The binder covered a patch of strands and adjoining loops on a bacterial VOC domain-containing protein, a surface where aromatic side chains lay among small polar residues and an arginine. Every structure and every effect on binding described here was computed, and none was measured.

Target sequence: MIEGISAITLGTHDMARAVHFYRSLGFELLYGGEAAAFTSFRAGTGYLNLTAQPDDKHWSWWGRVIFYVADVDGTYERARAADWQPSSTPRDAEWGERYFHLTDPDGHELSFARPLS

Starting minibinder, 92 residues: QKIINLQNKEEIRKFMDFAVEIAQKHQNGELEPDEIEIYKGVYVKDGKEVVFYFILEKDDELLFFAEENGEERELFPDQFVLNLIKILDANQ

Structure prediction before any mutation:
């Protein structure tokens, strides 16, 4: 029986910039930080981790992480205030969620969403 | 080999920081081990030991493990650190 996703670990070439990005969006820092080689944030009952990678480590598009947040529009405004560029303003999906997309500084694609009802 | 008792949050953080430092140096090719190095953190909960340890092999291979109830599990580096984070988080 699969019980859930315990954690997602993302690579970064610039820990300070990546930590700044996630903290600016409201992620709670549990361990590490801007000068660390490994950083962990709370993500509900799971964790979002960052691991420092050398400059010659490459990755390509691999998918998308979708985070549920209490306030999608508020998260969008935090992103804009920190000069991150979501692909669009939040919109309501036909499948019953409000969402927007945002790419992190290392090229990892994210969505921030919440059920409408 | 070095053994650290993980009896409080500060000891657990110190052990995590060391493991992360060694993993980073290993990733960057900055380690030249002369012999096998073993580092252990022993955590006791309700009279039971959980042993977190990592081994730096002479061929520069770095391995992480946890042992609980007599059962040893090999872990990826992020799993190793995450298990220690979970212990910190649960003891808030």
């Amino acid at each position: 029986m699969i019980e859930g996703i315990s954690a997602i670990t993302l690579g970064t070439h610039d820990m300070a910039r990546a930590v700044h990005f996630y903290r600016s969006l409201g992620f709670e820092l549990l361990y590490g930080g801007e000068a660390a080689a490994f950083t962990s944030f709370r993500a509900g009952t799971g964790y979002l981790n960052l691991t420092a990678q050398p400059d010659d480590k490459h990755w390509s598009w691999w998918g998308r992480v979708i985070f549920y947040v209490a306030d999608v529009d508020g998260t969008y405004e935090r992103a804009r205030a920190a000069d991150w560029q979501p692909s669009s303003t939040p919109r309501d999906a036909e499948w019953g969620e409000r969402y927007f997309h945002l790419t992190d500084p290392d090229g990892h694609e994210l969505s921030f969403a919440r059920p409408l009802s | 080999q070095k053994i650290i008792n993980l009896q409080n949050k500060e000891e657990i953080r110190k052990f995590m920081d060391f493991a992360v430092e060694i993993a980073q140096k290993h990733q960057n090719g900055e380690l030249e081990p002369d012999e096998i190095e073993i580092y252990k953190g022993v955590y006791v909960k309700d009279g039971k030991e959980v042993v977190f340890y990592f081994i730096l092999e002479k061929d520069d291979e770095l391995l992480f493990f946890a042992e609980e109830n007599g059962e040893e599990r090999e872990l990826f580096p992020d799993q190793f650190v995450l298990n220690l984070i979970k212990i910190l988080d649960a003891n808030q």

The binder met this surface with two helices. Helix 1 ran past target Y31, A37 and F38 to the loop holding P54, while helix 2 lay across the strands bearing T9, F38, S40, R42 and Y47. In each round, a script made replacements in the running best, initially the starting design.

## Round 1

The binder received V20->M and Q27->K in helix 1. V20 had rested against target Y31, A37 and F38, while Q27 had touched P54 and hydrogen-bonded to Q53 and the A52 backbone. The predicted effect was neutral, and the starting design stayed. Both new side chains only grazed the target, suggesting that the original contacts were dispensable.

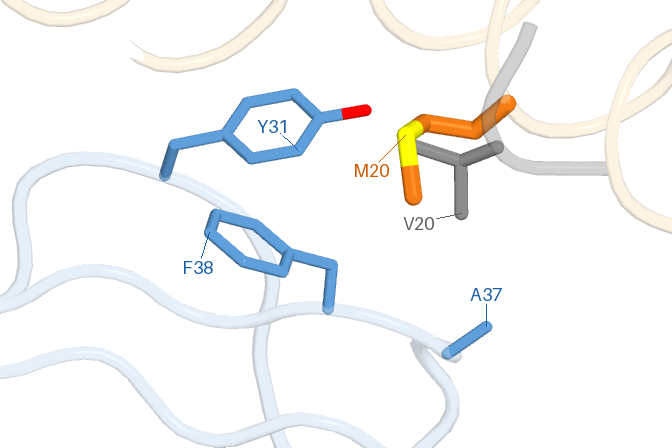
Binder V20->M near target Y31, A37 and F38, with the old side chain gray, the new one orange and target residues blue. Each close-up shows one of several predicted models, with close polar atoms joined by dashes; the description keeps to bonds found in a majority of the models.

## Round 2

This round combined Q24->K, D78->N and K86->E. Binder Q24 had touched target A37; in helix 2, D78 had hydrogen-bonded to T9 and touched F38, and K86 had hydrogen-bonded to S6 and leaned on Y47. The predicted effect was negative, so the set was dropped. K24 and N78 made little or no contact, and E86 kept only Y47. The lost hydrogen bonds may have contributed.

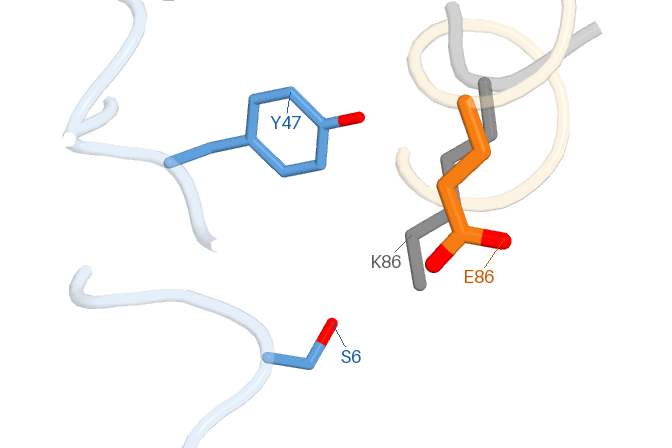
Binder K86->E beside target S6 and Y47.

## Round 3

M16->K changed the helix 1 methionine lying against target Y31, and K86->R changed the lysine that reached target S6 and Y47. The pair had a strongly negative predicted effect and was discarded. No reliable binding arrangement emerged. One plausible cause was the cost of partly burying a charge where methionine had covered an aromatic ring.

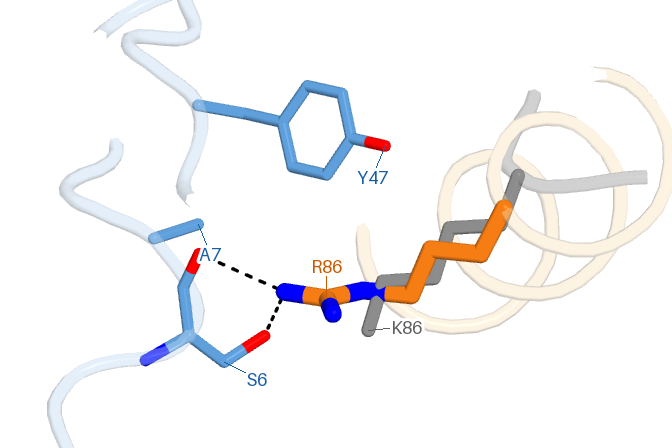
Binder K86->R with target S6, A7 and Y47.

## Round 4

The replacements were V20->Y, D78->Y, V81->I and L82->E. Binder V20, D78 and V81 had all bordered target F38, and L82 had rested on Y47. The predicted effect was strongly negative, and none was kept. The binder could not be placed with confidence. Crowding around F38 or a poorly solvated glutamate near Y47 could have been responsible.

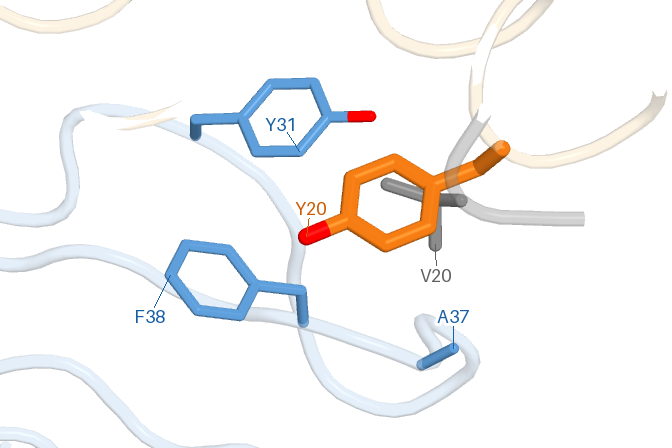
Binder V20->Y beside target Y31, A37 and F38.

## Round 5

R13->V in helix 1 came with V81->M in helix 2. Binder R13 had only brushed target L30 and Y31, while V81 had sat against F38. The predicted effect was positive, making this the running best. V13 now lay against Y31 and M81 retained F38. Binder L82 and L88 gained contact with target A7 and Y31 respectively, although V20 loosened. Better nonpolar coverage of Y31 was a likely reason, but neither replacement was tested alone.

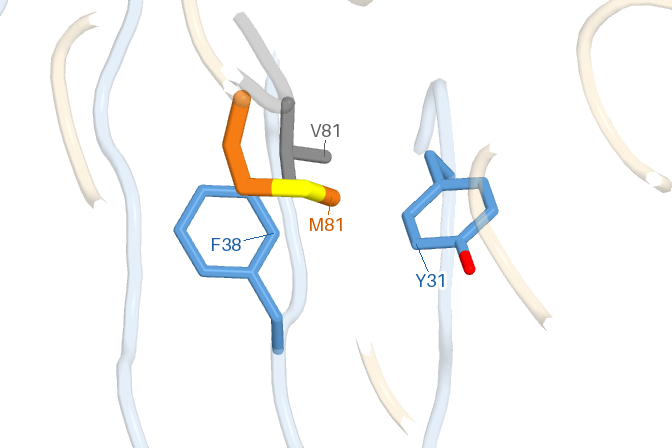
Binder V81->M with target Y31 and F38.

## Round 6

The binder took M16->W, D17->L, D78->H and D89->W. M16 had touched target Y31, D17 had hydrogen-bonded to it, and D78 had grazed T9. D89 had formed a salt bridge with target R42 and a hydrogen bond with Y47. With a strongly negative predicted effect, the variant was set aside. Its placement was uncertain, but leucine and tryptophan probably could not reproduce the polar bonds of the aspartates.

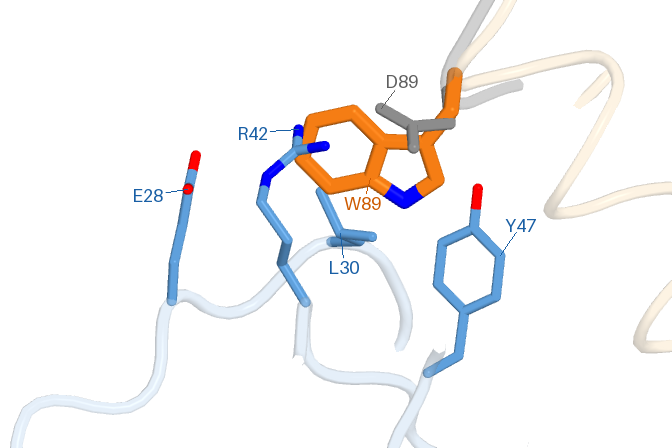
Binder D89->W, overlaid on the earlier design's pose, near target E28, L30, R42 and Y47.

## Round 7

M16->L was paired with K86->R, at binder positions that had contacted target Y31 and target S6 and Y47, respectively. The predicted effect was neutral, leaving the running best unchanged. L16 still covered Y31, and R86 kept both partners while adding a hydrogen bond to the S6 backbone. Tolerance of arginine here pointed to M16->K as the likelier problem in round 3, although the background differed.

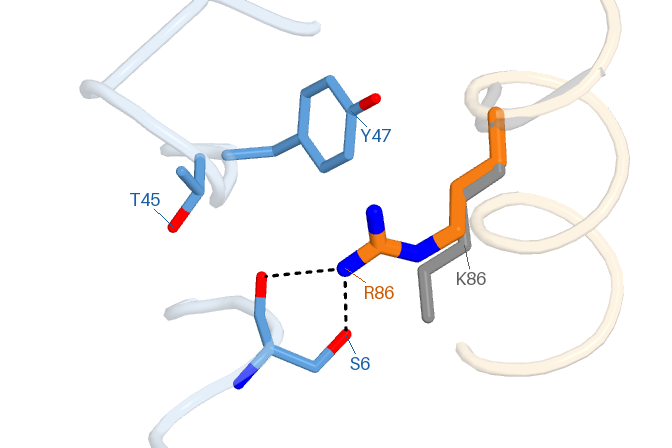
Binder K86->R near target S6, T45 and Y47.

## Round 8

Helix 2 received D78->Y and L82->M. D78 had been in faint contact with target T9, and L82 had lain against A7 and Y47. Neither was adopted, as the predicted effect was neutral. M82 preserved the leucine's contacts, while Y78 merely skimmed target A7, T9 and N49. The added ring apparently found little to pack against.

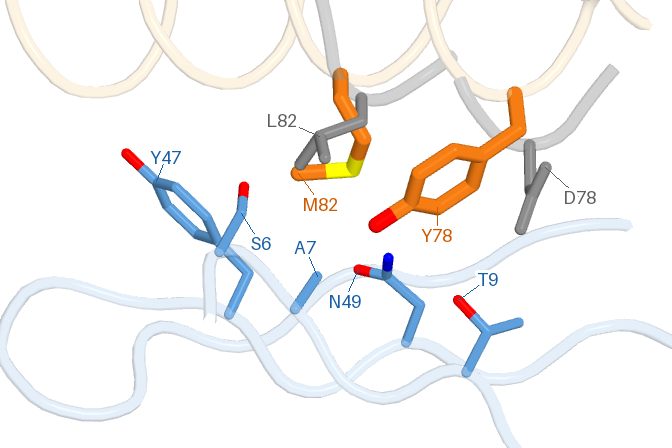
Binder L82->M and D78->Y with target S6, A7, T9, Y47 and N49.

## Round 9

This round brought V20->I, D78->V, L82->A and D89->A. Binder V20 and D78 had touched the target only lightly, whereas L82 had covered A7 and Y47 and D89 had bonded to R42 and Y47. The predicted effect was strongly negative, and the running best stood. There was no dependable complex to inspect. The alanines may have removed too much packing and charge pairing from helix 2 at once.

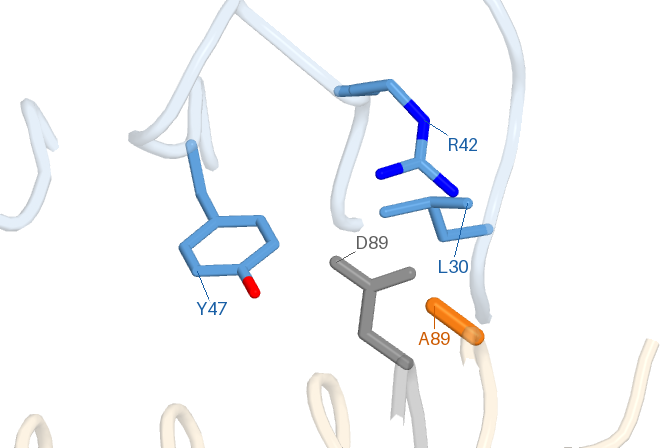
Binder D89->A near target L30, R42 and Y47.

## Round 10

L82->F, I85->L and D89->E all changed binder residues touching target Y47. L82 had also met A7, I85 had reached Y31, F38 and S40, and D89 had paired with R42. A negative predicted effect ruled the set out. E89 kept the salt bridge and hydrogen bond, but F82 only brushed S6, and L85 lost Y31 and F38. Poorer fit at position 82 or 85 seemed likelier than a problem with the longer acid.

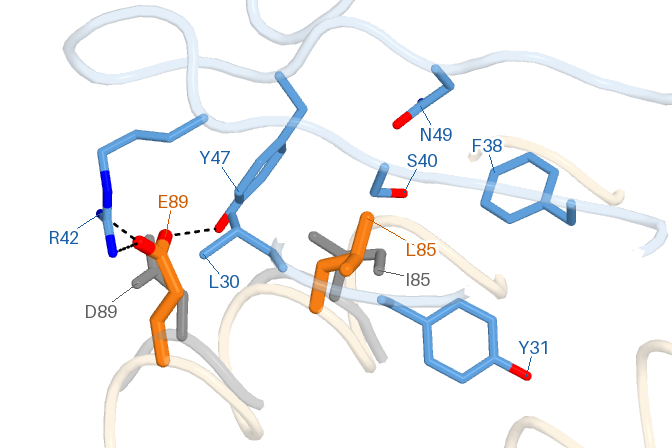
Binder I85->L and D89->E among target Y31, F38, S40, R42 and Y47.

## Round 11

The replacements were V13->Y, D17->S and L82->F. Binder V13 had rested on target Y31, D17 had hydrogen-bonded to it, and L82 had contacted A7 and Y47. The predicted effect was strongly negative, and all were dropped. The binding geometry was unresolved, so contacts offered no explanation. F82 had also appeared in round 10, hinting that its ring fitted poorly.

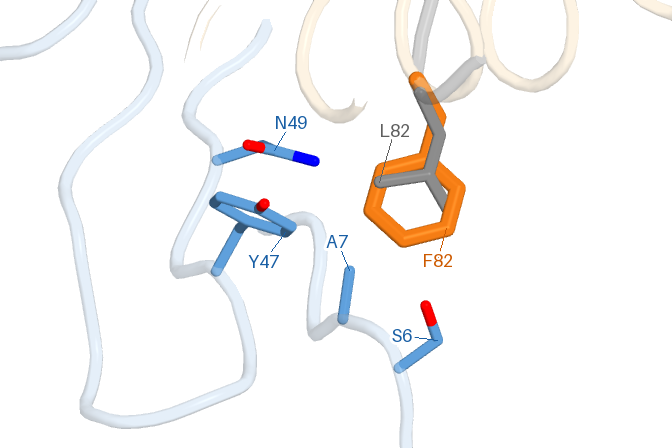
Binder L82->F with target S6, A7, Y47 and N49.

## Round 12

D17->S returned alongside D78->H and L82->I. The old binder residues had, in order, hydrogen-bonded to target Y31, grazed T9, and packed against A7 and Y47. This combination had a strongly negative predicted effect and was not kept. S17 preserved the bonds to Y31, while H78 made no lasting contact and I82 held only A7. Losing Y47 may have mattered, but the contacts did not explain so large a drop.

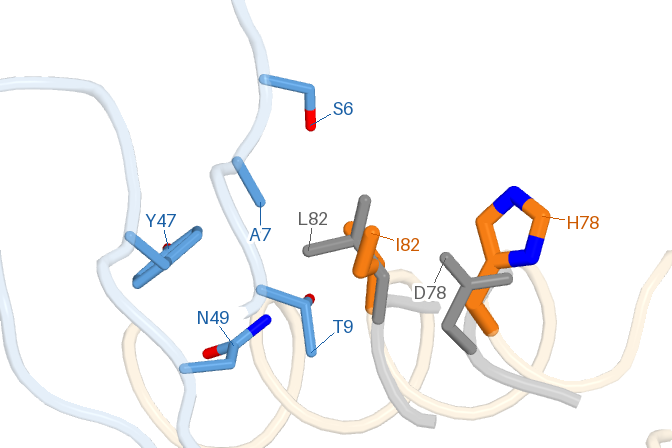
Binder L82->I and D78->H near target S6, A7, T9, Y47 and N49.

## Round 13

D17->I and L88->F changed binder residues that had met target Y31 from different helices, D17 through hydrogen bonds and L88 through packing. The predicted effect was strongly negative, so the running best remained. No trustworthy pose was obtained. Isoleucine's lack of a polar group, phenylalanine's bulk, or both may have disturbed the fit around Y31.

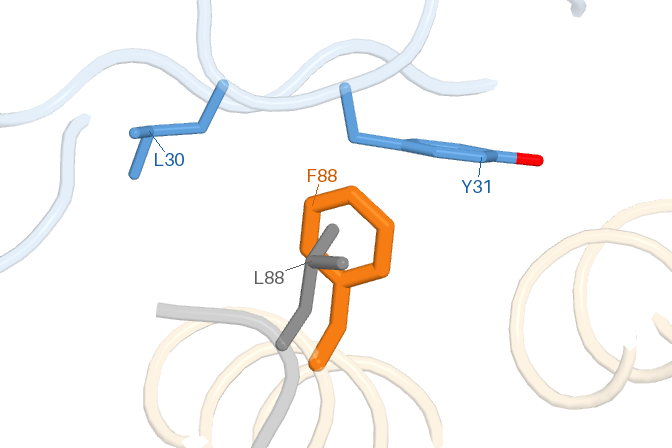
Binder L88->F beside target L30 and Y31.

## Round 14

V13->F enlarged a binder residue touching target Y31, and M81->A shortened one touching F38. Their predicted effect was negative, and both were discarded. Each new residue kept its partner, but binder L88 came away from Y31. Alanine probably covered less of the aromatic patch, and the larger F13 may have altered the packing nearby.

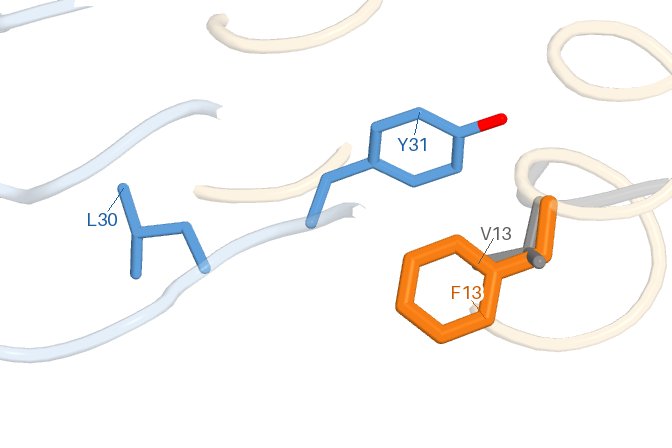
Binder V13->F beside target L30 and Y31.

## Round 15

The binder received K9->I, E32->K, L82->N and I85->V. K9 in helix 1 and E32 in a loop had made no consistent target contact. L82 had touched target A7 and Y47, and I85 had touched Y31, F38, S40 and Y47. The predicted effect was positive, and all four entered the running best.

N82 hydrogen-bonded to target S6 and N49, V85 retained S40 and Y47, and binder D78 regained its bond to T9, while V13 left Y31. A small amide plausibly suited these polar neighbors better than leucine, though the other replacements could have contributed.

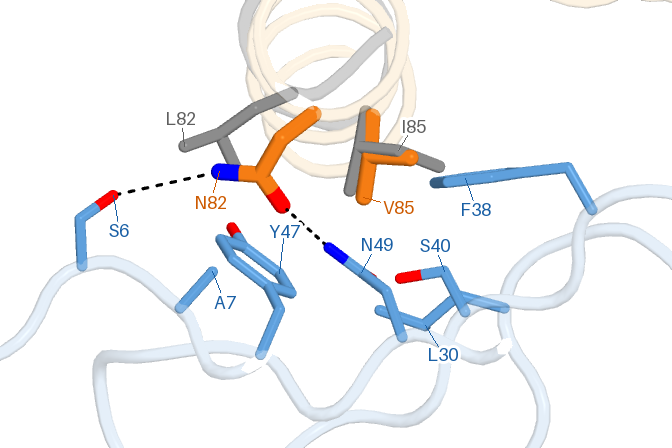
Binder I85->V and L82->N among target S6, A7, F38, S40, Y47 and N49.

## Round 16

This round combined D78->T, D89->M and Q92->W. Binder D78 had hydrogen-bonded to target T9, D89 had bonded to R42 and Y47, and the terminal Q92 had brushed L30. The set was rejected for its negative predicted effect. T78 lay against T9 and F38, M89 touched only L30, and W92 found no stable partner. Loss of the aspartates' polar bonds, especially the salt bridge, was the likely cost.

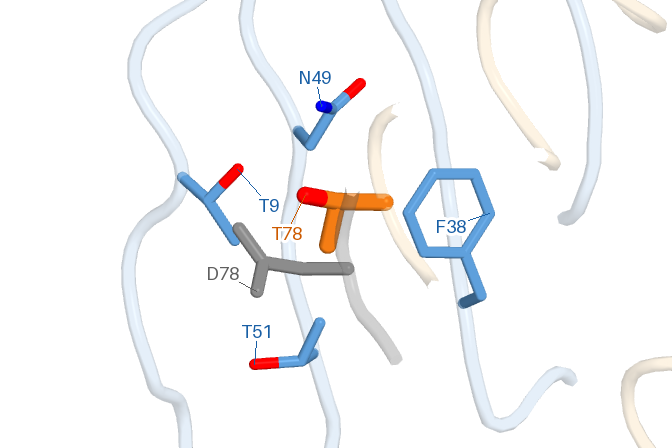
Binder D78->T with target T9, F38, N49 and T51.

## Round 17

V20->A and Q24->L changed helix 1 residues that had both rested on target A37. The predicted effect was neutral, and neither was carried forward. L24 kept that contact, while A20 only skimmed A37 and F38. This part of the interface appeared tolerant of changes in size and polarity.

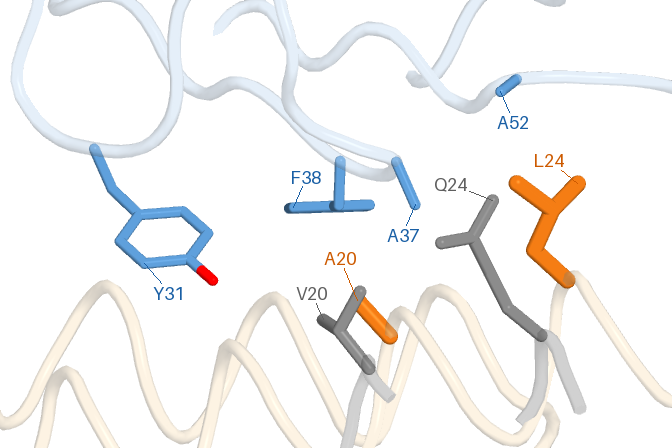
Binder V20->A and Q24->L near target Y31, A37, F38 and A52.

## Round 18

The replacements were M81->K, K86->M, L88->F and Q92->E. Binder M81 had covered target Y31 and F38, K86 had engaged S6 and Y47, L88 had touched Y31, and Q92 had grazed L30. Overall the predicted effect was negative, leaving the running best in place. E92 gained a salt bridge to target R42, but K81 and F88 lost Y31 and M86 lost S6. Uncovering Y31 may have outweighed the new charge pair.

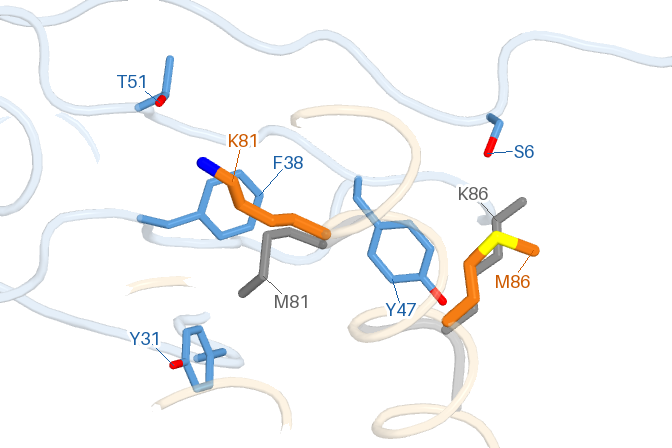
Binder M81->K and K86->M with target S6, Y31, F38, Y47 and T51.

## Round 19

Helix 1 received V20->A, A23->N and Q27->L. V20 had touched target A37, A23 had lacked a regular partner, and Q27 had rested on P54. The predicted effect was positive, and the variant became the running best. L27 stayed against P54, A20 brushed A37 and F38, and N23 made no persistent contact. Leucine may have suited the nonpolar proline ring better, but no new contact explained the gain, and no replacement was isolated.

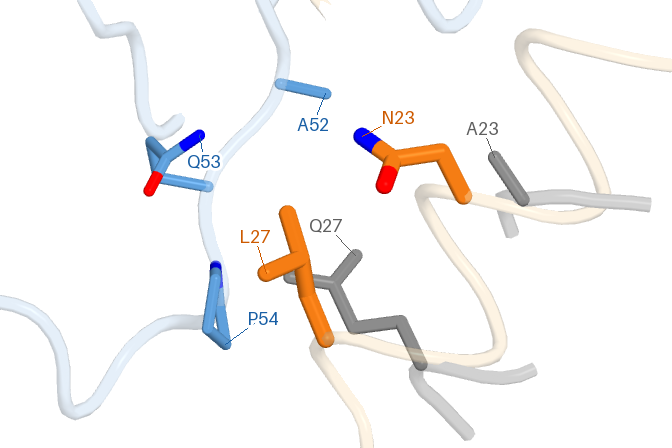
Binder Q27->L and A23->N near target A52, Q53 and P54.

## The final design

The round 19 design was the best overall, with a confidently modelled interface and a strongly positive predicted effect relative to the start. It carried K9->I, R13->V, V20->A, A23->N, Q27->L, E32->K, V81->M, L82->N and I85->V.

Final sequence: QKIINLQNIEEIVKFMDFAAEINQKHLNGELKPDEIEIYKGVYVKDGKEVVFYFILEKDDELLFFAEENGEERELFPDQFMNNLVKILDANQ

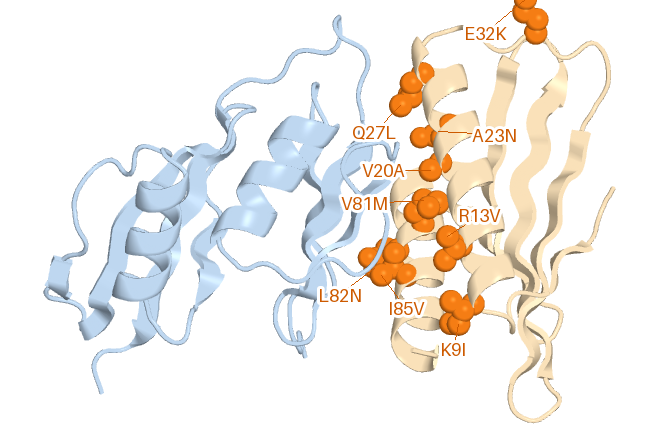
The final complex, with the target pale blue, the binder pale orange and side chains that differ from the start as orange spheres.

## What the target wanted

Because replacements came in groups, preferences at single positions remained inferences. Around target Y31 and F38, the predictions favored flexible nonpolar side chains on the binder: methionine or leucine at 16, methionine at 81 and leucine at 88, with D17 hydrogen-bonding to Y31.

Along helix 2, they favored asparagine at 82 near target N49, valine at 85 against S40 and Y47, lysine or arginine at 86 reaching S6, and an acid at 89 pairing with R42 and Y47. Binder positions 20, 24 and 27 were more permissive, with leucine at 27 facing target P54 in the best design.

The predictions disfavored combinations that removed the acid at 89, put lysine at 16 or 81, made 17 nonpolar, or placed phenylalanine at 82 or 88.